Lecture notes: single swaps in a nanobody against GcrA

The target was the GcrA cell cycle regulator from Bradyrhizobium, shown here as the stretch that was modelled: MSPASGRRQHDNMKASKPKEWSDLERRKLSAMSRRRYGAAEIAAALRRHVGSVKRMAREMGLLLKK
The starting binder was a nanobody, numbered sequentially along the chain: QVQLQESGGGLVQAGGSLRLSCAASGRTSSIYTMGWFRQAPGKEREFVTAIGWSDGYTNYADSVKGRFTISRDNAKNTAYLQMNSLKPEDTAVYYCAGIDFGPGGSTDPKRYWGQGTQVTVSS

In silico complex, binder last:
Amino acid sequence: MSPASGRRQHDNMKASKPKEWSDLERRKLSAMSRRRYGAAEIAAALRRHVGSVKRMAREMGLLLKK
Amino acid sequence: QVQLQESGGGLVQAGGSLRLSCAASGRTSSIYTMGWFRQAPGKEREFVTAIGWSDGYTNYADSVKGRFTISRDNAKNTAYLQMNSLKPEDTAVYYCAGIDFGPGGSTDPKRYWGQGTQVTVSS
């Protein structure tokens, strides 16, 4: 396994970030998408990986800037 | 409600380093995330990095990963951007930005911008 995938950085330091998105997280994603926030900024705000944000946006039918 | 003031920009040769500061004032207890964007002449403003204010969660644009480091000092309400191994393509106005969701976990984010600080990297 590469060090990047096993490296505990602040963006991956979590005791229990659930795999499932909560209703609140999804509502925040939707609101930020409507305000044209980019995927990387949303990921930072929600403490989630950019890939997870992009995948959830796709599932919700949201278009993300940049 | 929140004012952001950047400092530390300037002219530096390629390969050099700079450290930017972003001091927050006003209702700073509501800050959720602080970060940096940059805008080169004729280009759109782009995300550089951000840090979670309470938990230190970080995110970096691929173009700066490994070269730039964001940190914060909550006692001083200040975020820092250490920029190493600077390249001419890093030349831009760098803007501090903050995000706040307000009390009660609102889903309506507010974003605050600083005035920007020029970073110029000569070859």
């Amino acid at each position: 396994m590469s060090p990047a995938s096993g490296r505990r950085q602040h963006d991956n330091m979590k005791a229990s970030k659930p795999k499932e998105w909560s209703d609140l997280e999804r509502r925040k994603l939707s609101a930020m998408s409507r305000r044209r926030y980019g995927a990387a900024e949303i990921a930072a705000a929600l403490r989630r990986h950019v890939g997870s944000v992009k995948r959830m946006a796709r599932e919700m039918g949201l278009l993300l800037k940049k | 409600q929140v004012q952001l003031q950047e400092s530390g920009g300037g002219l530096v040769q390629a390969g050099g380093s700079l450290r930017l500061s972003c001091a927050a004032s006003g209702r700073t207890s509501s800050i959720y995330t602080m970060g940096w964007f940059r805008q080169a002449p004729g280009k759109e403003r782009e995300f550089v990095t951000a840090i979670g204010w309470s938990d230190g969660y970080t995110n970096y644009a691929d173009s700066v990963k490994g070269r730039f480091t964001i940190s914060r000092d909550n006692a001083k309400n200040t975020a820092y951007l250490q920029m190493n191994s600077l390249k001419p393509e890093d030349t831009a106005v760098y803007y501090c930005a903050g995000i706040d969701f307000g009390p009660g976990g609102s889903t309506d984010p507010k974003r605050y911008w600083g005035q920007g600080t020029q970073v110029t990297v000569s070859s």
Every structure and every effect on binding described here was computed by a structure prediction model scoring the interface; nothing was measured.

Mutant 1. The first swap was Phe101Leu, made in the starting binder, which served as the first template (the best design so far). Phe101 sat in the CDR3 loop, its ring lying against the target's Lys28 and Met32, both on a helix. The entry for this variant read: predicted to be an impaired binder. The starting design stayed the template. The model could not settle on a placement for the mutant, so no new contacts can be read from it. Leucine is smaller than phenylalanine and has no aromatic ring, which may have left this spot poorly filled.

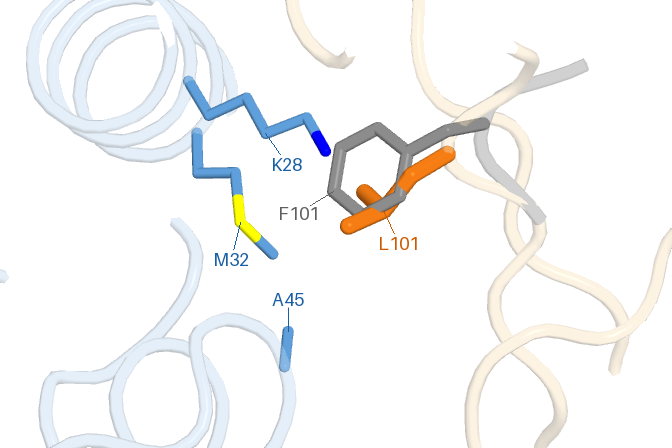
Close-up of Phe101Leu laid onto the earlier design's pose, with the old side chain gray, the new one orange and the target's Lys28, Met32 and Ala45 blue. Here and below, any dashes link polar atoms that lie close in one sampled model; a bond that most other predictions lack is treated as absent in the text.

Mutant 2. Next came Ala50Tyr, in CDR2. Ala50 was a small residue that only just reached the target's Ala44. Once Tyr50 was introduced, the binder became a weaker one by prediction, and the template was unchanged. Again the model gave no reliable placement. A likely reason is size: tyrosine is far bulkier than alanine, and the neighboring surface may have had no room for it.

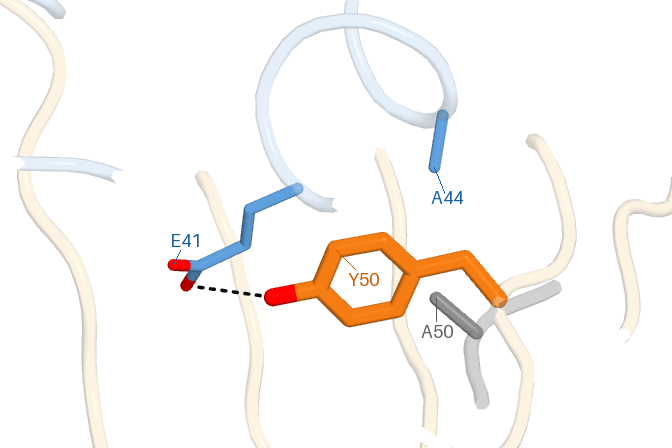
Close-up of Ala50Tyr, with the target's Glu41 and Ala44.

Mutant 3. Asp55Phe was also a CDR2 swap. Asp55 formed a salt bridge with the target's Arg47 and lay against it. With Phe55 swapped in, the binder ended up much weaker in the model's estimate, so the template kept Asp55. No trustworthy pose came back. Phenylalanine carries no charge, so it could not have replaced the salt bridge, and that is the probable cause of the large drop.

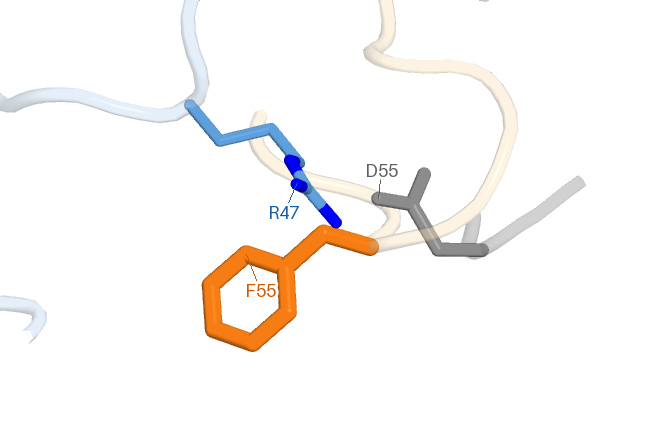
Close-up of Asp55Phe, with the target's Arg47.

Mutant 4. Gly105Phe put a large ring into CDR3, where Gly105 had made only slight contact with the target's Leu24 and Lys28. The call for this swap was that predicted binding went down, and the template stood. The modelled placement was too uncertain to interpret. Glycine has no side chain, so the added bulk may have been more than the loop or the target could accommodate.

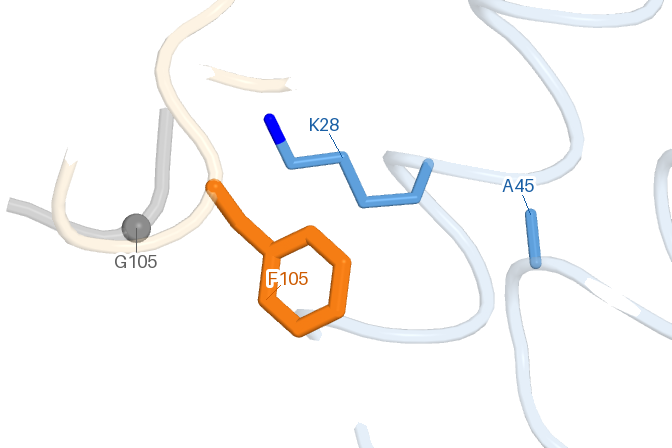
Close-up of Gly105Phe, with the target's Lys28 and Ala45.

Mutant 5. Asn59Thr lay in CDR2, where Asn59 rested against the target's Ala44. With the template as the baseline, Thr59 raised the predicted affinity for the target, and the mutant became the new template. Thr59 still rested against Ala44, so the listed contact hardly explains the gain. Threonine does carry a methyl group, which may suit an alanine better than asparagine's fully polar amide.

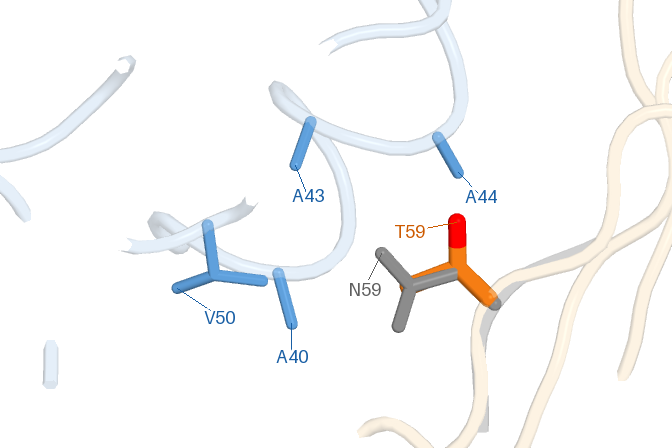
Close-up of Asn59Thr, with the target's Ala40, Ala43, Ala44 and Val50.

Mutant 6. Phe101Leu was tried again, now in the template carrying Thr59. Phe101 still covered the target's Lys28 and Met32. The verdict was an impaired binder, by prediction, and the template kept Phe101. This time there was a pose to read: Leu101 made only marginal contact with Lys28 and Ala45, while the binder's Thr107 lost its packing on Lys28 and Pro109 lost its packing on Tyr37. The smaller side chain probably covered less of the surface.

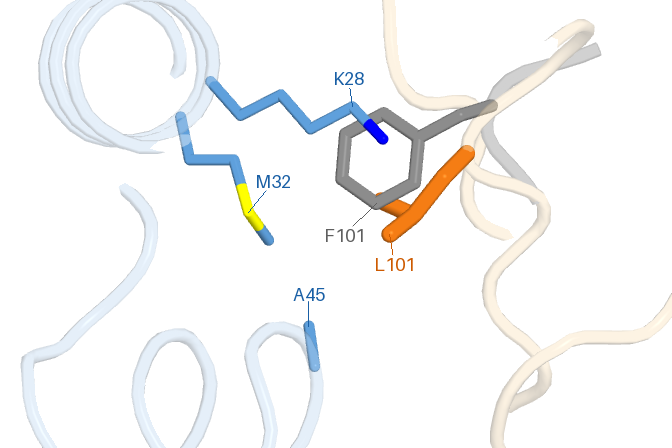
Close-up of Phe101Leu in the Thr59 template, with the target's Lys28, Met32 and Ala45.

Mutant 7. Gly52Asn gave a side chain to a CDR2 position that had none; Gly52 had merely brushed the target's Arg47. Once Asn52 was introduced, the binder became a tighter one by prediction, and it took over as the template. The Asn52 side chain hydrogen-bonded to the target backbone at Ala44 and Ala45 and lay against Arg47. The binder's Tyr32 and Thr33 gave up their hydrogen bonds to Arg47, while Thr33 gained contact with Ala45 and Tyr57 with Ala44 and Arg48. The new polar amide probably more than paid for what was lost.

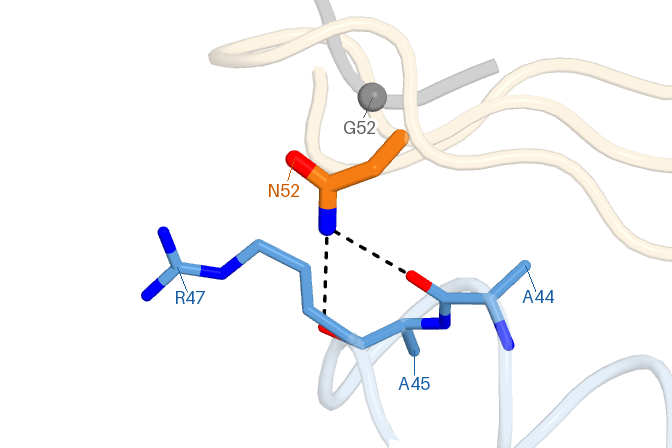
Close-up of Gly52Asn, with the target's Ala44, Ala45 and Arg47.

Mutant 8. Pro109Ile was a CDR3 swap. Pro109 touched four target residues: Ala31, Met32, Arg35 and Tyr37. With Ile109 swapped in, the binder ended up weaker in the prediction, and the template was retained. Ile109 kept Ala31, Met32 and Tyr37 but not Arg35, and the neighboring Asp108 lost its salt bridge with Arg35. Since both side chains are nonpolar, that lost charge pairing is the likelier cause.

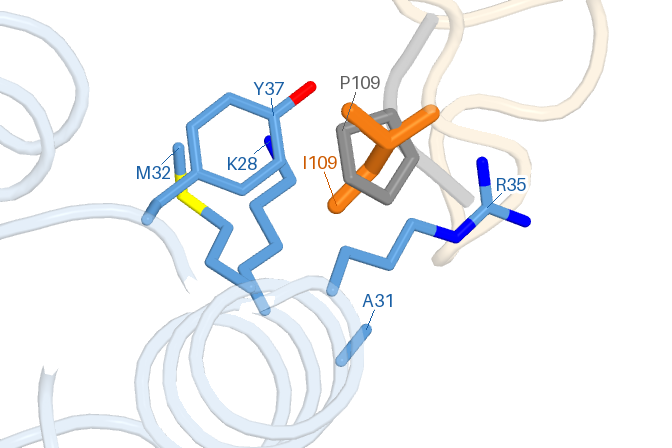
Close-up of Pro109Ile, with the target's Lys28, Ala31, Met32, Arg35 and Tyr37.

Mutant 9. Gly105Ser revisited CDR3 position 105 with a much smaller side chain than phenylalanine. Gly105 was just within reach of the target's Leu24. The call was that predicted binding stayed flat, so the swap was not carried forward. Ser105 did settle against Leu24, but a small polar group probably gains little from a nonpolar neighbor.

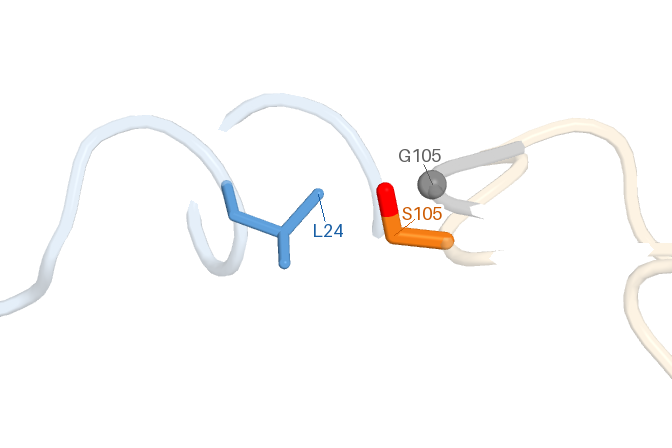
Close-up of Gly105Ser, with the target's Leu24.

Mutant 10. Phe101Tyr kept the ring at CDR3 position 101 and added a hydroxyl. Phe101 was still in place over the target's Lys28 and Met32. With the template as the baseline, Tyr101 lowered the predicted affinity, and Phe101 stayed. Tyr101 held no steady contact with the target; Thr107 came away from Arg27 and Lys28, and Pro109 from Met32. New contacts elsewhere, from Thr59 to Val50 and from the Pro109 backbone to Arg35, did not make up for this. The extra polar group may have fitted poorly in a largely nonpolar spot.

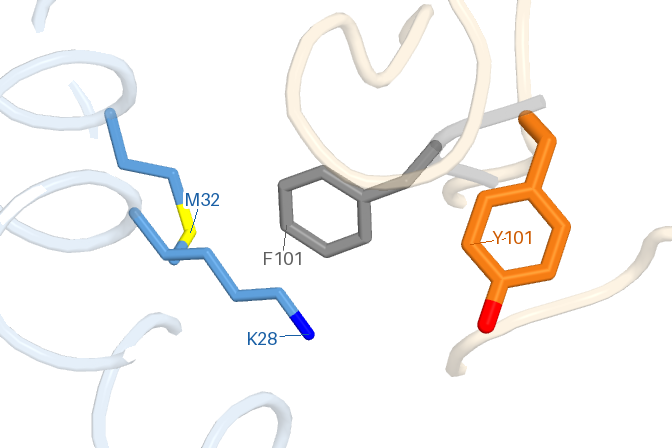
Close-up of Phe101Tyr, with the target's Lys28 and Met32.

Mutant 11. Lys110Tyr was another CDR3 swap, at a residue that had grazed the target's Tyr37. The verdict was a badly impaired binder, by prediction, and the template was unchanged. Yet Tyr110 itself made more contacts than Lys110 had, lying against Met32, Tyr37 and Glu41 and hydrogen-bonding to the backbone of Glu41. The whole pose shifted, however, and Asn52 lost its hydrogen bonds to the backbone of Ala44 and Ala45. The bulky ring probably gained its own contacts at the expense of better ones.

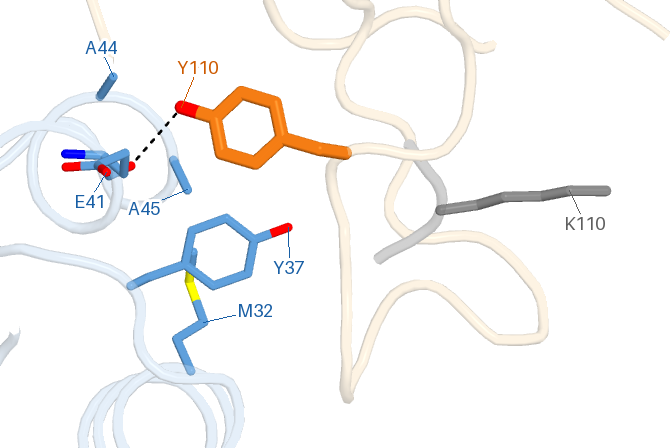
Close-up of Lys110Tyr, the old binder laid onto the new pose, with the target's Met32, Tyr37, Glu41, Ala44 and Ala45.

Mutant 12. Tyr32Asn was in CDR1. In the template, Tyr32 hydrogen-bonded to the target's Lys28 and lay against Ala45. Once Asn32 was introduced, the binder became a tighter one by prediction, and it was adopted as the new template. The Asn32 side chain hydrogen-bonded to the backbone of Ala45 and still touched that residue, though Thr33 lost its own contact there. A compact amide may suit this exposed backbone better than a large ring.

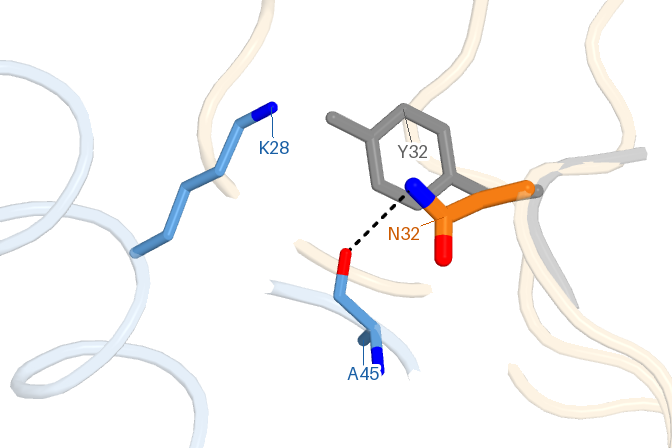
Close-up of Tyr32Asn, with the target's Lys28 and Ala45.

Mutant 13. Tyr57Arg changed a busy CDR2 residue. Tyr57 lay against the target's Ala44, Arg47 and Arg48, and its side chain hydrogen-bonded to the backbone of Arg48 and His49. With Arg57 swapped in, the binder was predicted to bind just like the template, which was kept. Arg57 touched only Arg47, a residue of like charge, so the contacts would have suggested a loss and do not explain the level result.

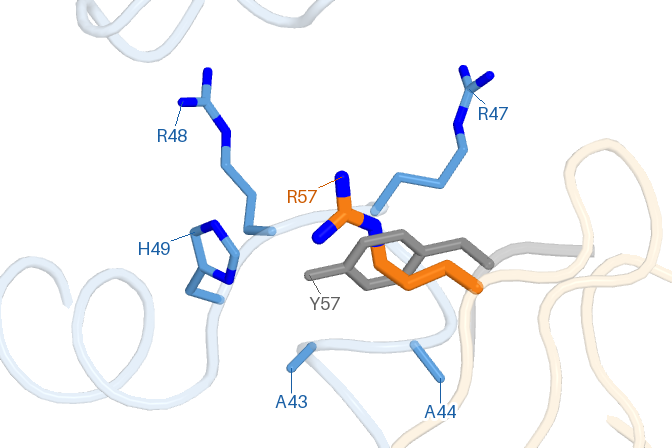
Close-up of Tyr57Arg, with the target's Ala43, Ala44, Arg47, Arg48 and His49.

Mutant 14. Ile99Val trimmed a CDR3 side chain that sat against the target's Tyr37 and Glu41. The call was flat predicted binding, and the template kept Ile99. Val99 held on to Tyr37 but not Glu41, while Thr33 gained contact with Ala44 and Ala45. Both side chains are nonpolar and close in size, which probably accounts for the small effect.

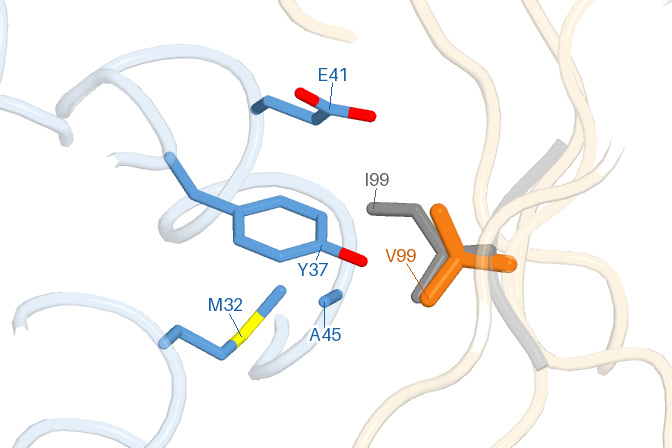
Close-up of Ile99Val, with the target's Met32, Tyr37, Glu41 and Ala45.

Mutant 15. Pro109Arg returned to CDR3 position 109, where Pro109 still touched the target's Ala31, Met32, Arg35 and Tyr37. With the template as the baseline, Arg109 sharply lowered the predicted affinity, and Pro109 stayed. Arg109 found no lasting contact with the target, and Asp108 lost its salt bridge with Arg35. Placing a positive charge close to Arg35 probably caused repulsion.

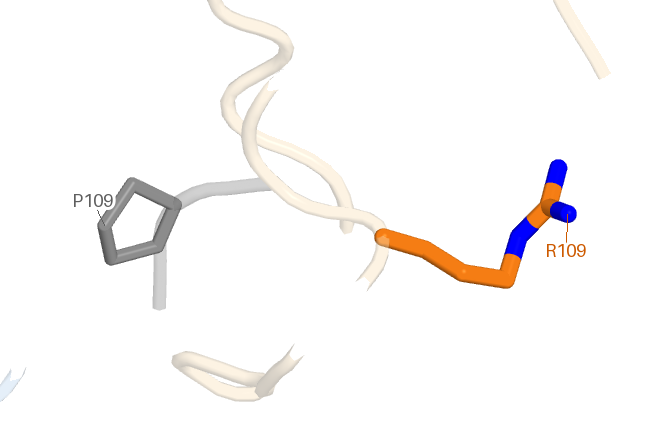
Close-up of Pro109Arg, the old binder laid onto the new pose, with no target residue close enough to be drawn.

Mutant 16. Lys110Arg exchanged one positive CDR3 side chain for another. Lys110 only skimmed the target's Tyr37. The verdict was an equivalent binder, by prediction, and the template went on with Lys110. Arg110 skimmed Tyr37 in the same way. With the charge kept and little contact to alter, a level result is unsurprising.

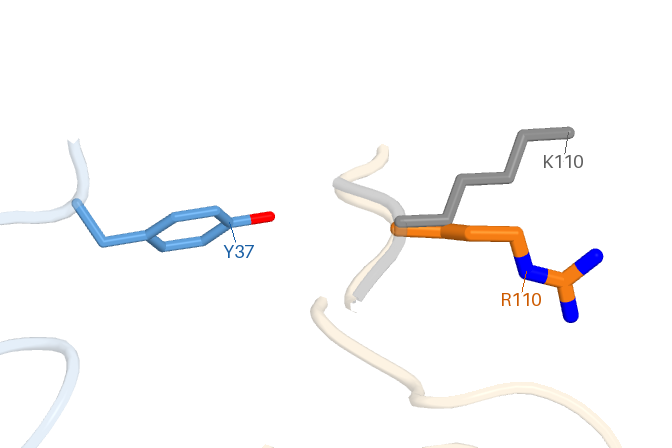
Close-up of Lys110Arg, with the target's Tyr37.

Mutant 17. Arg111Tyr altered the end of CDR3, where Arg111 lay against the target's Tyr37 and formed a salt bridge with Glu41. Once Tyr111 was introduced, the binder became a weaker one by prediction, and the template kept Arg111. Tyr111 stayed on Tyr37 but had only a hydrogen bond to Glu41. The pose also shifted: Asn32 lost its contacts with Ala45, and Asn52 its hydrogen bond to the backbone of Ala44. New salt bridges from the binder's Glu44 to Lys65 and Asp62 to Lys54 did not compensate. Losing the positive charge opposite Glu41 is the likely root.

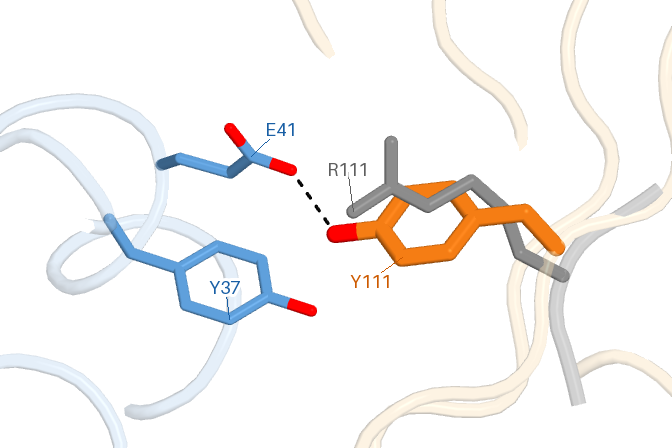
Close-up of Arg111Tyr, the old binder laid onto the new pose, with the target's Tyr37 and Glu41.

Mutant 18. Thr33Lys was a CDR1 swap at a residue lightly touching the target's Ala44 and Ala45. With Lys33 swapped in, the binder ended up far weaker in the prediction, and the template was left as it was. The model found no dependable placement. A long, charged side chain was probably a poor match for two small alanines.

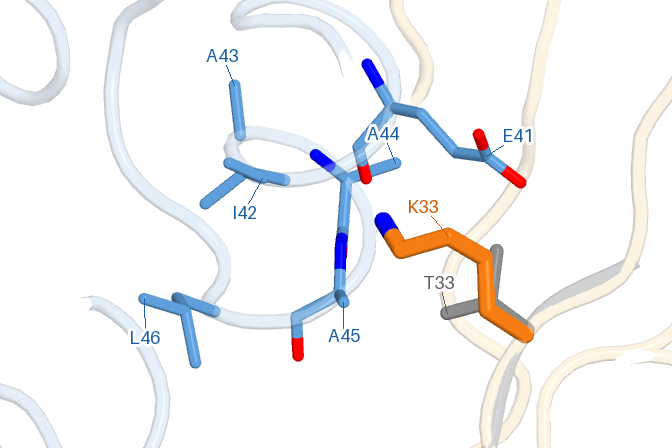
Close-up of Thr33Lys laid onto the earlier design's pose, with the target's Glu41, Ile42, Ala43, Ala44, Ala45 and Leu46.

The best design overall was therefore the template set by mutant 12, the starting binder with Tyr32Asn/Gly52Asn/Asn59Thr: QVQLQESGGGLVQAGGSLRLSCAASGRTSSINTMGWFRQAPGKEREFVTAINWSDGYTTYADSVKGRFTISRDNAKNTAYLQMNSLKPEDTAVYYCAGIDFGPGGSTDPKRYWGQGTQVTVSS
It was predicted to bind far better than the starting design, with a confidently modelled interface.

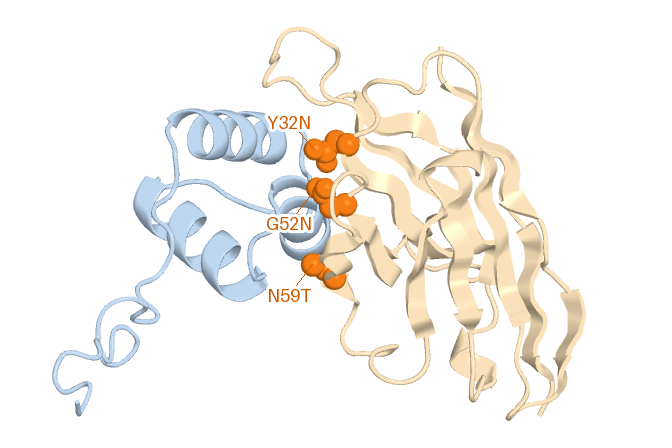
The whole final complex, with the target pale blue, the binder pale orange and the side chains that differ from the start shown as orange spheres.

What did this target want from a binder? The predictions favored small polar side chains in CDR1 and CDR2 facing the target's Ala44 and Ala45. Asparagine at 32 and at 52 could hydrogen-bond to the backbone there, and threonine at 59 sat well beside Ala44. Each of these swaps was tested singly, on the template of its day.

Charge pairing mattered too. The predictions favored an acid at 55 for Arg47 and arginine at 111 for Glu41. Asp108 was never swapped, but its salt bridge with Arg35 disappeared in both losing swaps at 109, so it looks worth protecting.

In CDR3, the predictions favored phenylalanine at 101, over Lys28 and Met32; neither leucine nor tyrosine could replace it. Proline was preferred at 109 to both isoleucine and arginine.

Some positions were forgiving: valine at 99, serine at 105, arginine at 57 and arginine at 110 all left predicted binding about level. What the predictions advised against was bulk at 50 and 105, a long charged side chain at 33, and tyrosine at 110, which made contacts of its own while the pose shifted and the Asn52 hydrogen bonds were lost. A new contact is worth having only if the rest of the interface stays in place.